Antibody Fv substitutions against a Halorubrum MarR family regulator

The target was a MarR family transcriptional regulator from Halorubrum, possibly a single domain of it.

Target sequence: MDRINKTDFKILEALADGERNIAANIALEIDANRGYINNRFSYLLSRDLVQRVGPKERSGLYQITEKGEVAVEHKQKYINDTVDNFESFVEDRLSEQTDSG

Starting Fv, numbered sequentially along each chain: VH: QVQLQESGPGLVKPSETLSLTCTVSGGSVSSDNLLWGWIRQPPGKGLEWIGSIFANGKAYYNPSLKSRVTISVDTSKNQFSLKMNSMTAADTAVYYCARVDYSSFDSGPGGPLGPFDYWGQGTLVTVSS VL: QSALTQPPSVSGAPGQRVAISCTGSSANISNFYAVHWYQQLPRTAPKLLIYGNNKRPSGVPDRFSGSQSGTSASLVITGLQPEDEADYFCQSLGDNDDEAVFGTGTKVTVL

Backbone model:
């Protein structure tokens, strides 16, 4: 799915310093319901905008991915609808940065 | 199976306060992933969202009704309630309670105030002198 | 308050295709948030029909489909059946993301 909602951007921005965090802390920080935030983390994982980190999956630690960082960096293009396909734009920028193919 | 049932008076006098209760069975009102809502429908007309509440007491209200509406949760009775002050004939409607369950839906671009997956059968409230 | 605009009625013969539009502003229907659809059979409570623009809950036939583009959403019913005669409502967020808004409603008549 190529859509990123307002809550998704708030989550990504809260993770933008690259530090790992848990969903409960993010929910508190952005003043949102924890159940809804867990739903959004499932989505963000499926789009590779965040990733699970730590030695155990159940630790509940998340970190923004490089793709997520590119999405946040270009949020204004999404909001202003200034690119034809935002997900393709983000992937193109990510490919330029990694150049691994 | 989760079921929702509205209860309260069917007739309210003008200027009085409406009190409705939604009883939840087959599930818990206090689950972290659930949002509880009130929606009304005047006879022959469309749906109007009144407000919604989480079990922790965080509530959201339709701005046009906010000054006279209070929604609350009673976890010990597994219920949530609607109070609406200063009733008028324009408030005559079928009143529904409904649920959002964030754990039942795919991770999609949906917002925090929907979708409502289970509804009560509705209760008609008539405002008449 | 903002509103989601739907045609008051649409009609079709059994087996045909009908489409229902739901039009809002960028605040209501935008790149950020999805549209949900509810079916209300006569004298019954609404029932969730489509969520997240285009997803069907379990038990909803695949002849119901949804889409969203720009500030407009659409519900399409193919293979129209007599039991599809109902009112249909879209739902999204209002001008702020802490407000839910329903569409004006569309009556589907099966001829």
């Amino acid at each position: 799915m190529d859509r990123i909602n307002k809550t998704d951007f708030k989550i990504l921005e809260a993770l933008a310093d690259g530090e790992r965090n848990i969903a409960a802390n993010i929910a508190l920080e952005i003043d949102a319901n924890r159940g809804y935030i867990n739903n959004r983390f499932s989505y963000l994982l499926s789009r590779d905008l965040v990733q699970r980190v730590g030695p155990k999956e159940r630790s509940g630690l998340y970190q923004i991915t490089e793709k997520g960082e590119v999405a946040v960096e270009h949020k204004q293009k999404y909001i202003n609808d200034t690119v034809d396909n935002f997900e393709s734009f983000v992937e193109d920028r990510l490919s330029e940065q990694t150049d691994s193919g | 199976q989760v079921q929702l049932q509205e209860s309260g008076p069917g007739l309210v006098k003008p200027s009085e306060t409406l009190s409705l209760t939604c009883t939840v069975s087959g599930g818990s009102v206090s689950s972290d992933n659930l949002l509880w809502g009130w929606i009304r429908q005047p006879p022959g007309k469309g749906l109007e969202w009144i407000g919604s509440i989480f079990a922790n007491g965080k509530a959201y209200y339709n701005p046009s009704l906010k000054s006279r509406v209070t929604i609350s949760v009673d976890t010990s009775k597994n219920q949530f309630s609607l109070k609406m002050n200063s009733m008028t004939a324009a408030d005559t409607a079928v009143y529904y309670c409904a649920r959002v369950d964030y754990s039942s839906f795919d991770s999609g671009p949906g917002g925090p105030l929907g979708p409502f997956d289970y509804w009560g059968q509705g209760t008609l409230v008539t405002v008449s002198s | 308050q903002s509103a989601l605009t739907q045609p008051p009625s649409v009609s079709g013969a059994p087996g045909q295709r009908v489409a229902i539009s739901c039009t809002g502003s960028s605040a209501n229907i935008s790149n950020f948030y999805a549209v949900h659809w509810y079916q209300q059979l006569p004298r019954t409570a609404p029932k969730l029909l489509i969520y997240g623009n285009n997803k069907r809950p379990s038990g909803v036939p695949d002849r119901f489909s949804g889409s969203q583009s720009g500030t407009s959403a659409s519900l399409v019913i193919t293979g129209l059946q007599p039991e599809d005669e109902a009112d249909y409502f879209c739902q999204s967020l209002g001008d702020n993301d802490d407000e839910a808004v329903f569409g004006t409603g569309t009556k589907v008549t099966v001829l």

All structures and binding effects here were predicted by computation, and none was measured.

The first mutant combined heavy-chain D32E with light-chain Y33M and ranked far worse than the parent sequence, the starting Fv. D32 had grazed target N33 and G35, while Y33 had packed against target N5 and K6. The mutant could not be placed reliably on the target, so the effects of the longer acid and the lost ring could not be separated.

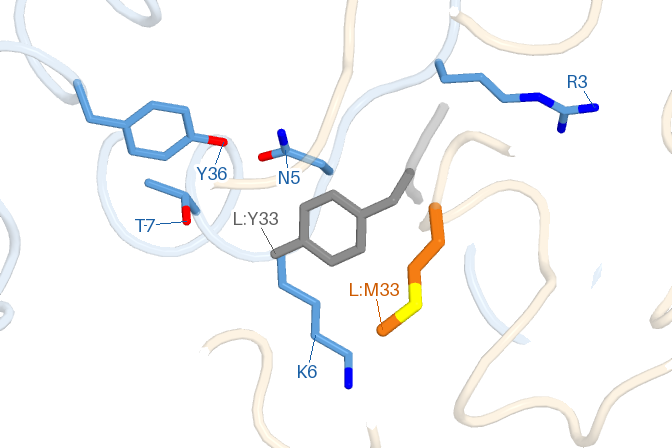
Light-chain Y33M with target R3, N5, K6, T7 and Y36; close-ups show the old side chain in gray, the new one in orange and target residues in blue. The close-ups each come from a single predicted structure, whose polar contacts are dashed; the text goes by what most predictions agree on, which may be fewer bonds.

Light-chain D97V with light-chain A100T came out far behind in the prediction. In CDR-L3, D97 had lightly touched target K10, and A100 had made no consistent contact. No dependable pose emerged. Removing an acid near a lysine may have cost some electrostatic attraction.

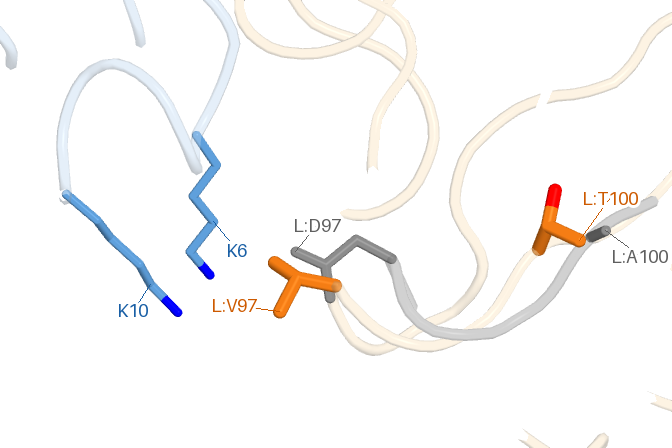
Light-chain D97V and A100T with target K6 and K10.

Heavy-chain P109D plus light-chain S30Y was far inferior by the score. P109 had rested against target R3, and S30 had made a backbone hydrogen bond to that arginine. The mutant's position was uncertain, and either a loosened CDR-H3 or added bulk in CDR-L1 could have been responsible.

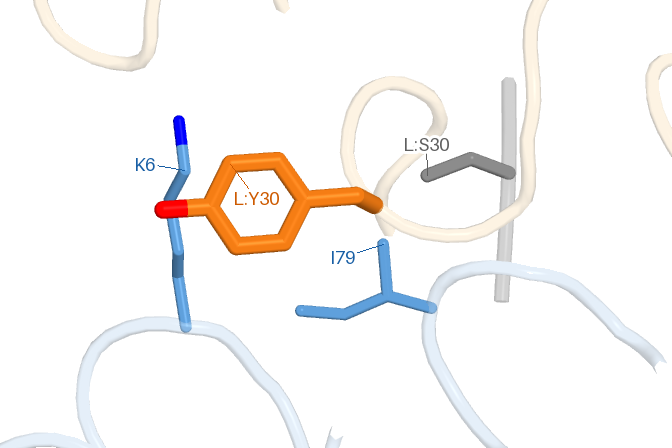
Light-chain S30Y, overlaid on the parent sequence's pose, with target K6 and I79.

Heavy-chain G111R alone made predicted binding much weaker. G111 had only brushed target Y36, and the mutant had no reliable pose. Arginine may have crowded this glycine-rich stretch of CDR-H3 or disfavored its backbone shape.

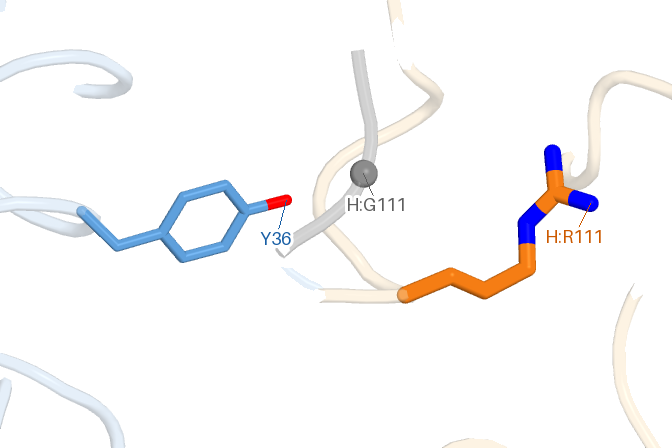
Heavy-chain G111R with target Y36.

With light-chain Y33R and D97R, the Fv was far less likely to bind, by the model. The substitutions replaced the ring against target N5 and K6 and the acid near target K10. No convincing complex was found, plausibly because the added positive charge was repelled by those lysines.

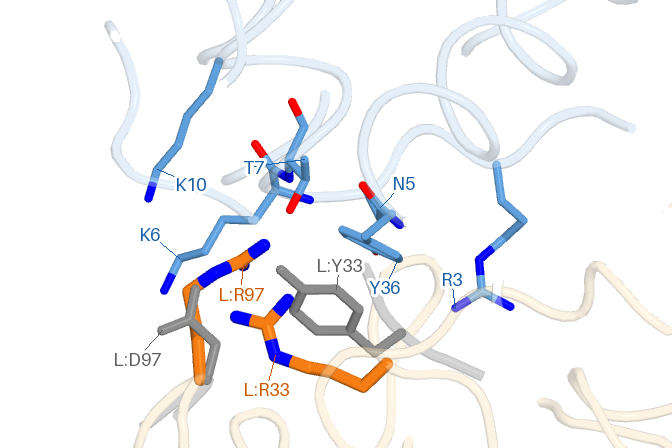
Light-chain Y33R and D97R, overlaid on the parent sequence's pose, with target R3, N5, K6, T7, K10 and Y36.

Heavy-chain K58L together with light-chain Y33F ranked worse. Leucine could not form the salt bridge that K58, in CDR-H2, had made with target D31. Phenylalanine kept the ring that had met target N5 and K6 but lacked its hydroxyl. The pose was uncertain, and either loss could have mattered.

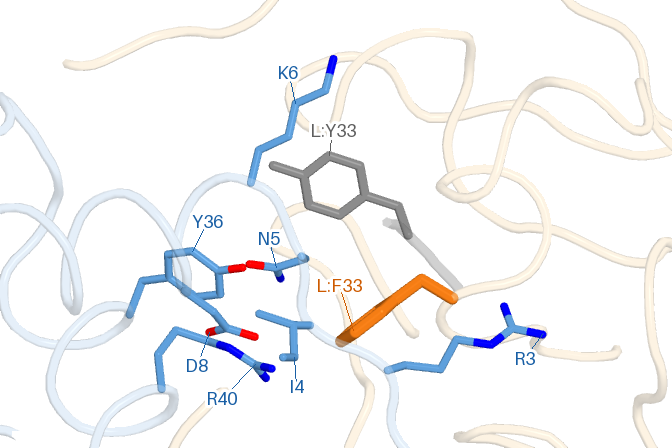
Light-chain Y33F with target R3, I4, N5, K6, D8, Y36 and R40.

Pairing heavy-chain V100T with light-chain D97V left the mutant far behind in the prediction, without a trustworthy pose. V100 had not consistently reached the target, and D97 had just touched target K10. A second poor result with D97V suggested that the acid mattered, although it was not changed alone.

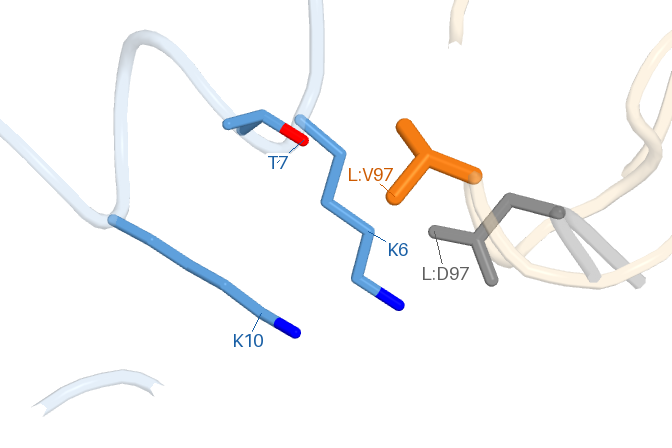
Light-chain D97V with target K6, T7 and K10.

The single substitution heavy-chain Y102N was inferior by the score. This CDR-H3 tyrosine had packed against target G35 and Y36 and made a backbone hydrogen bond to target N39. The mutant was not placed with confidence, probably because asparagine was too small and polar to cover that helix surface.

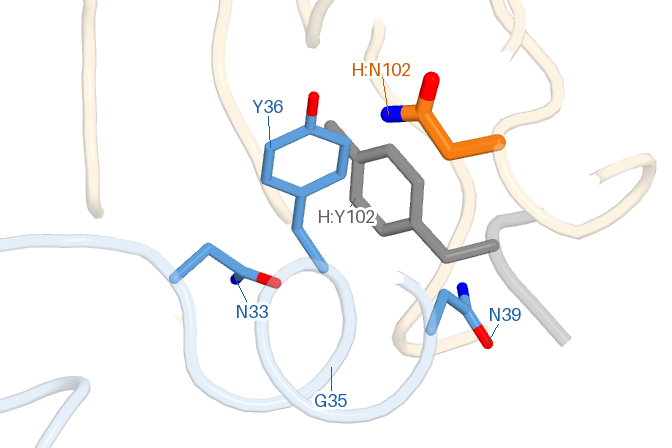
Heavy-chain Y102N with target N33, G35, Y36 and N39.

Predicted binding was weaker for heavy-chain K58Y with light-chain D97W. Aromatic rings replaced both the lysine paired with target D31 and the aspartate near target K10, and no reliable pose resulted. As with K58L, losing the salt bridge was a plausible cause, but a second substitution again clouded the reading.

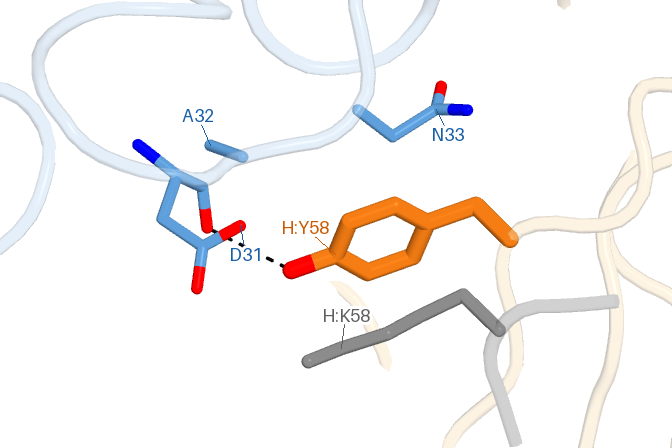
Heavy-chain K58Y with target D31, A32 and N33.

Heavy-chain P112M came out ahead in the prediction. Like the proline, M112 packed against target Y36, and it added a backbone hydrogen bond to that residue. Methionine has the backbone NH that proline lacks and a flexible side chain suited to aromatic rings, which may explain the gain. Light-chain Y33 lost its packing on target K6. This mutant became the parent sequence.

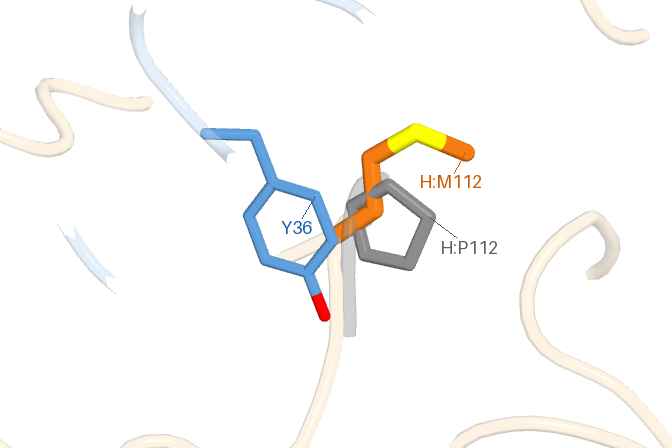
Heavy-chain P112M with target Y36.

Heavy-chain G108L and P109Y together ranked worse than the new parent sequence. There, G108 had only skimmed target R40 and Y43, and P109 had skimmed target N39 and R40. L108 made a backbone hydrogen bond to R40 and Y109 packed against target R3, but heavy-chain D32 lost a backbone hydrogen bond to target N33. The bulkier loop may have pulled the heavy chain out of position.

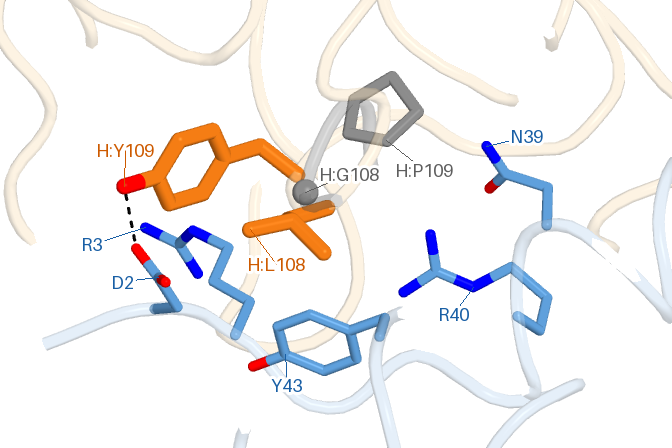
Heavy-chain G108L and P109Y with target D2, R3, N39, R40 and Y43.

The mutant carrying heavy-chain L35N and light-chain N31H was much less likely to bind, by the model. Light-chain N31 had no lasting contact in the parent sequence, whereas H31 hydrogen-bonded to target R3 and Y78 and packed against target Y78, I79 and D81. Heavy-chain position 35 stayed clear of the target, yet backbone hydrogen bonds from heavy-chain D32, Y102 and M112 to target N33, N39 and Y36, respectively, disappeared. L35 may have been supporting those loops from within.

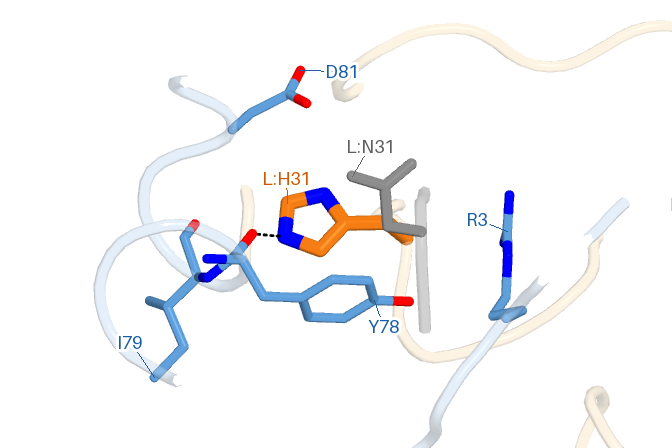
Light-chain N31H with target R3, Y78, I79 and D81.

Heavy-chain F105Y was about level with the parent sequence by the score and was not kept. Both rings only grazed target N39, so the hydroxyl apparently added little. Heavy-chain P109 picked up packing against target R3 without evident benefit.

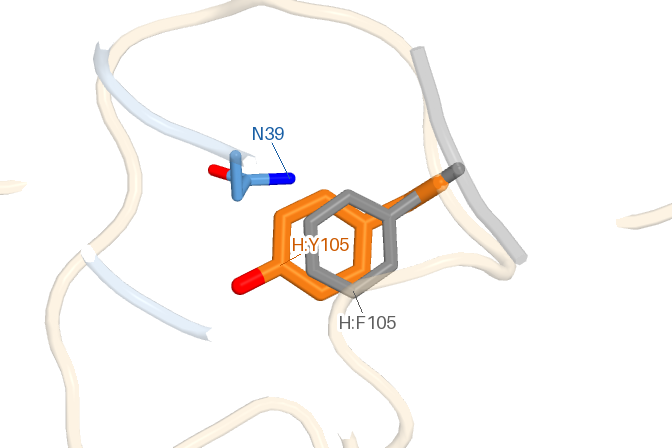
Heavy-chain F105Y with target N39.

Heavy-chain D117Q with light-chain N31H ranked better. Neither residue at heavy-chain position 117 made consistent target contact. H31, unlike the asparagine, packed against target Y78 and I79 and formed hydrogen bonds with both, and light-chain Y33 regained its packing on target K6. The polar ring seemed to suit this helix, pointing to L35N as the earlier liability, though D117Q could have helped indirectly. Both substitutions entered the parent sequence.

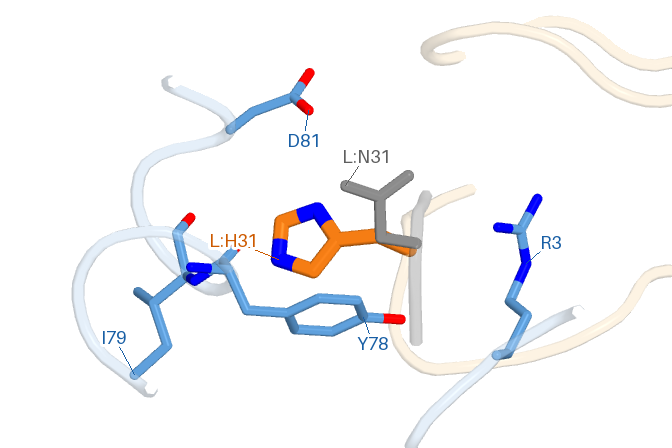
Light-chain N31H with target R3, Y78, I79 and D81.

Heavy-chain F54W plus G111S was inferior by the score. W54 packed against target N33 as F54 had, and S111, like the glycine, brushed target N5 and Y36. Heavy-chain S107 gained packing on target S42 and Y43, and heavy-chain G108 a backbone hydrogen bond to target R40, so the contacts did not explain the decline.

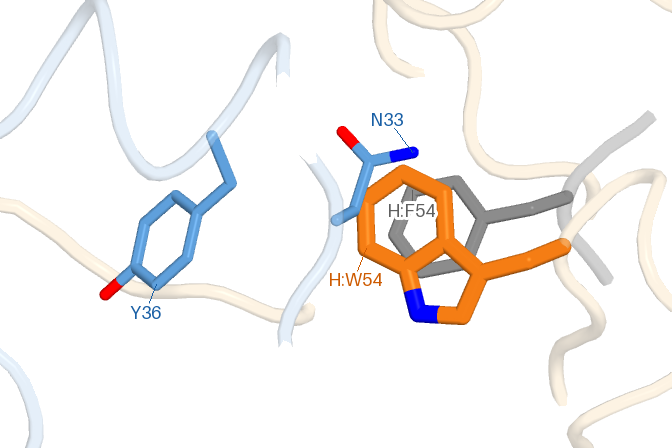
Heavy-chain F54W with target N33 and Y36.

Heavy-chain P109V with light-chain D95F gave stronger predicted binding, and both were kept. D95 had made a backbone hydrogen bond to target K6. F95 also bonded there, backbone to backbone, and packed against target N5, K6, F9, Y78 and I79, the patch that light-chain F32 had covered in the starting Fv. V109 grazed target R3 instead of N39 and R40. Burying the ring was the likelier source of the gain, though neither substitution was tested alone.

The pose shifted as well. Heavy-chain K58 gained packing on target D31, and heavy-chain S107 on target S42 and Y43. The backbone hydrogen bonds from heavy-chain G110 to target N5 and from light-chain H31 to target Y78 were lost, as was the packing of light-chain F32 on N5.

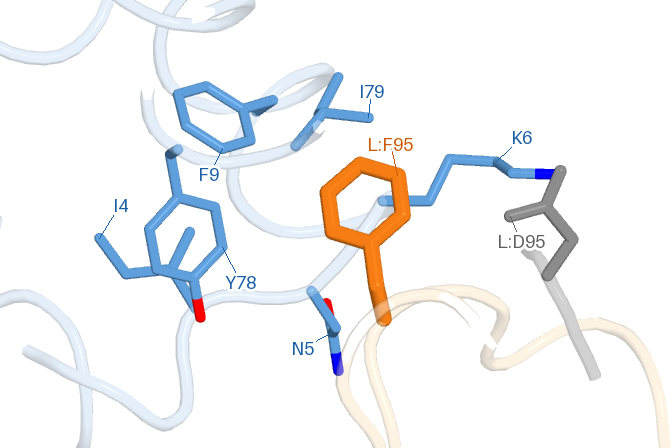
Light-chain D95F, with the earlier binder overlaid on the new pose, and target I4, N5, K6, F9, Y78 and I79.

The best design carried heavy-chain P109V, P112M and D117Q and light-chain N31H and D95F. It ranked far better than the starting Fv, and its interface was modelled with confidence.

Final Fv: VH: QVQLQESGPGLVKPSETLSLTCTVSGGSVSSDNLLWGWIRQPPGKGLEWIGSIFANGKAYYNPSLKSRVTISVDTSKNQFSLKMNSMTAADTAVYYCARVDYSSFDSGVGGMLGPFQYWGQGTLVTVSS VL: QSALTQPPSVSGAPGQRVAISCTGSSANISHFYAVHWYQQLPRTAPKLLIYGNNKRPSGVPDRFSGSQSGTSASLVITGLQPEDEADYFCQSLGFNDDEAVFGTGTKVTVL

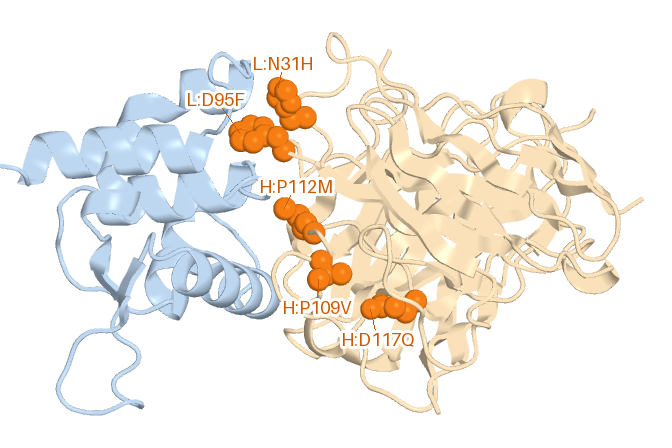
The final complex, with the target in pale blue, the Fv in pale orange and side chains that differ from the start as orange spheres.

The predictions favored an aromatic ring at light-chain position 95, against the target patch around K6, F9, Y78 and I79, with a polar ring at light-chain 31 beside target I79 and D81. Target Y36 was best served by an aromatic residue at heavy-chain 102 and methionine at heavy-chain 112. Nearby, heavy-chain D32 and F54 met target N33, and the small heavy-chain S107 lay against target N39, S42 and Y43.

The favored design also kept complementary polar groups. Heavy-chain K58 paired with target D31, light-chain D98 paired with target K6, and light-chain D97 hydrogen-bonded to target N5, T7 and Y36. The predictions argued against arginine at heavy-chain 111 and asparagine at heavy-chain 102. With less certainty, because the substitutions came in pairs, they disfavored replacing heavy-chain K58 or light-chain Y33 and D97, adding positive charge near target K6 and K10, enlarging heavy-chain 108 and 109 together, and making heavy-chain 35 polar.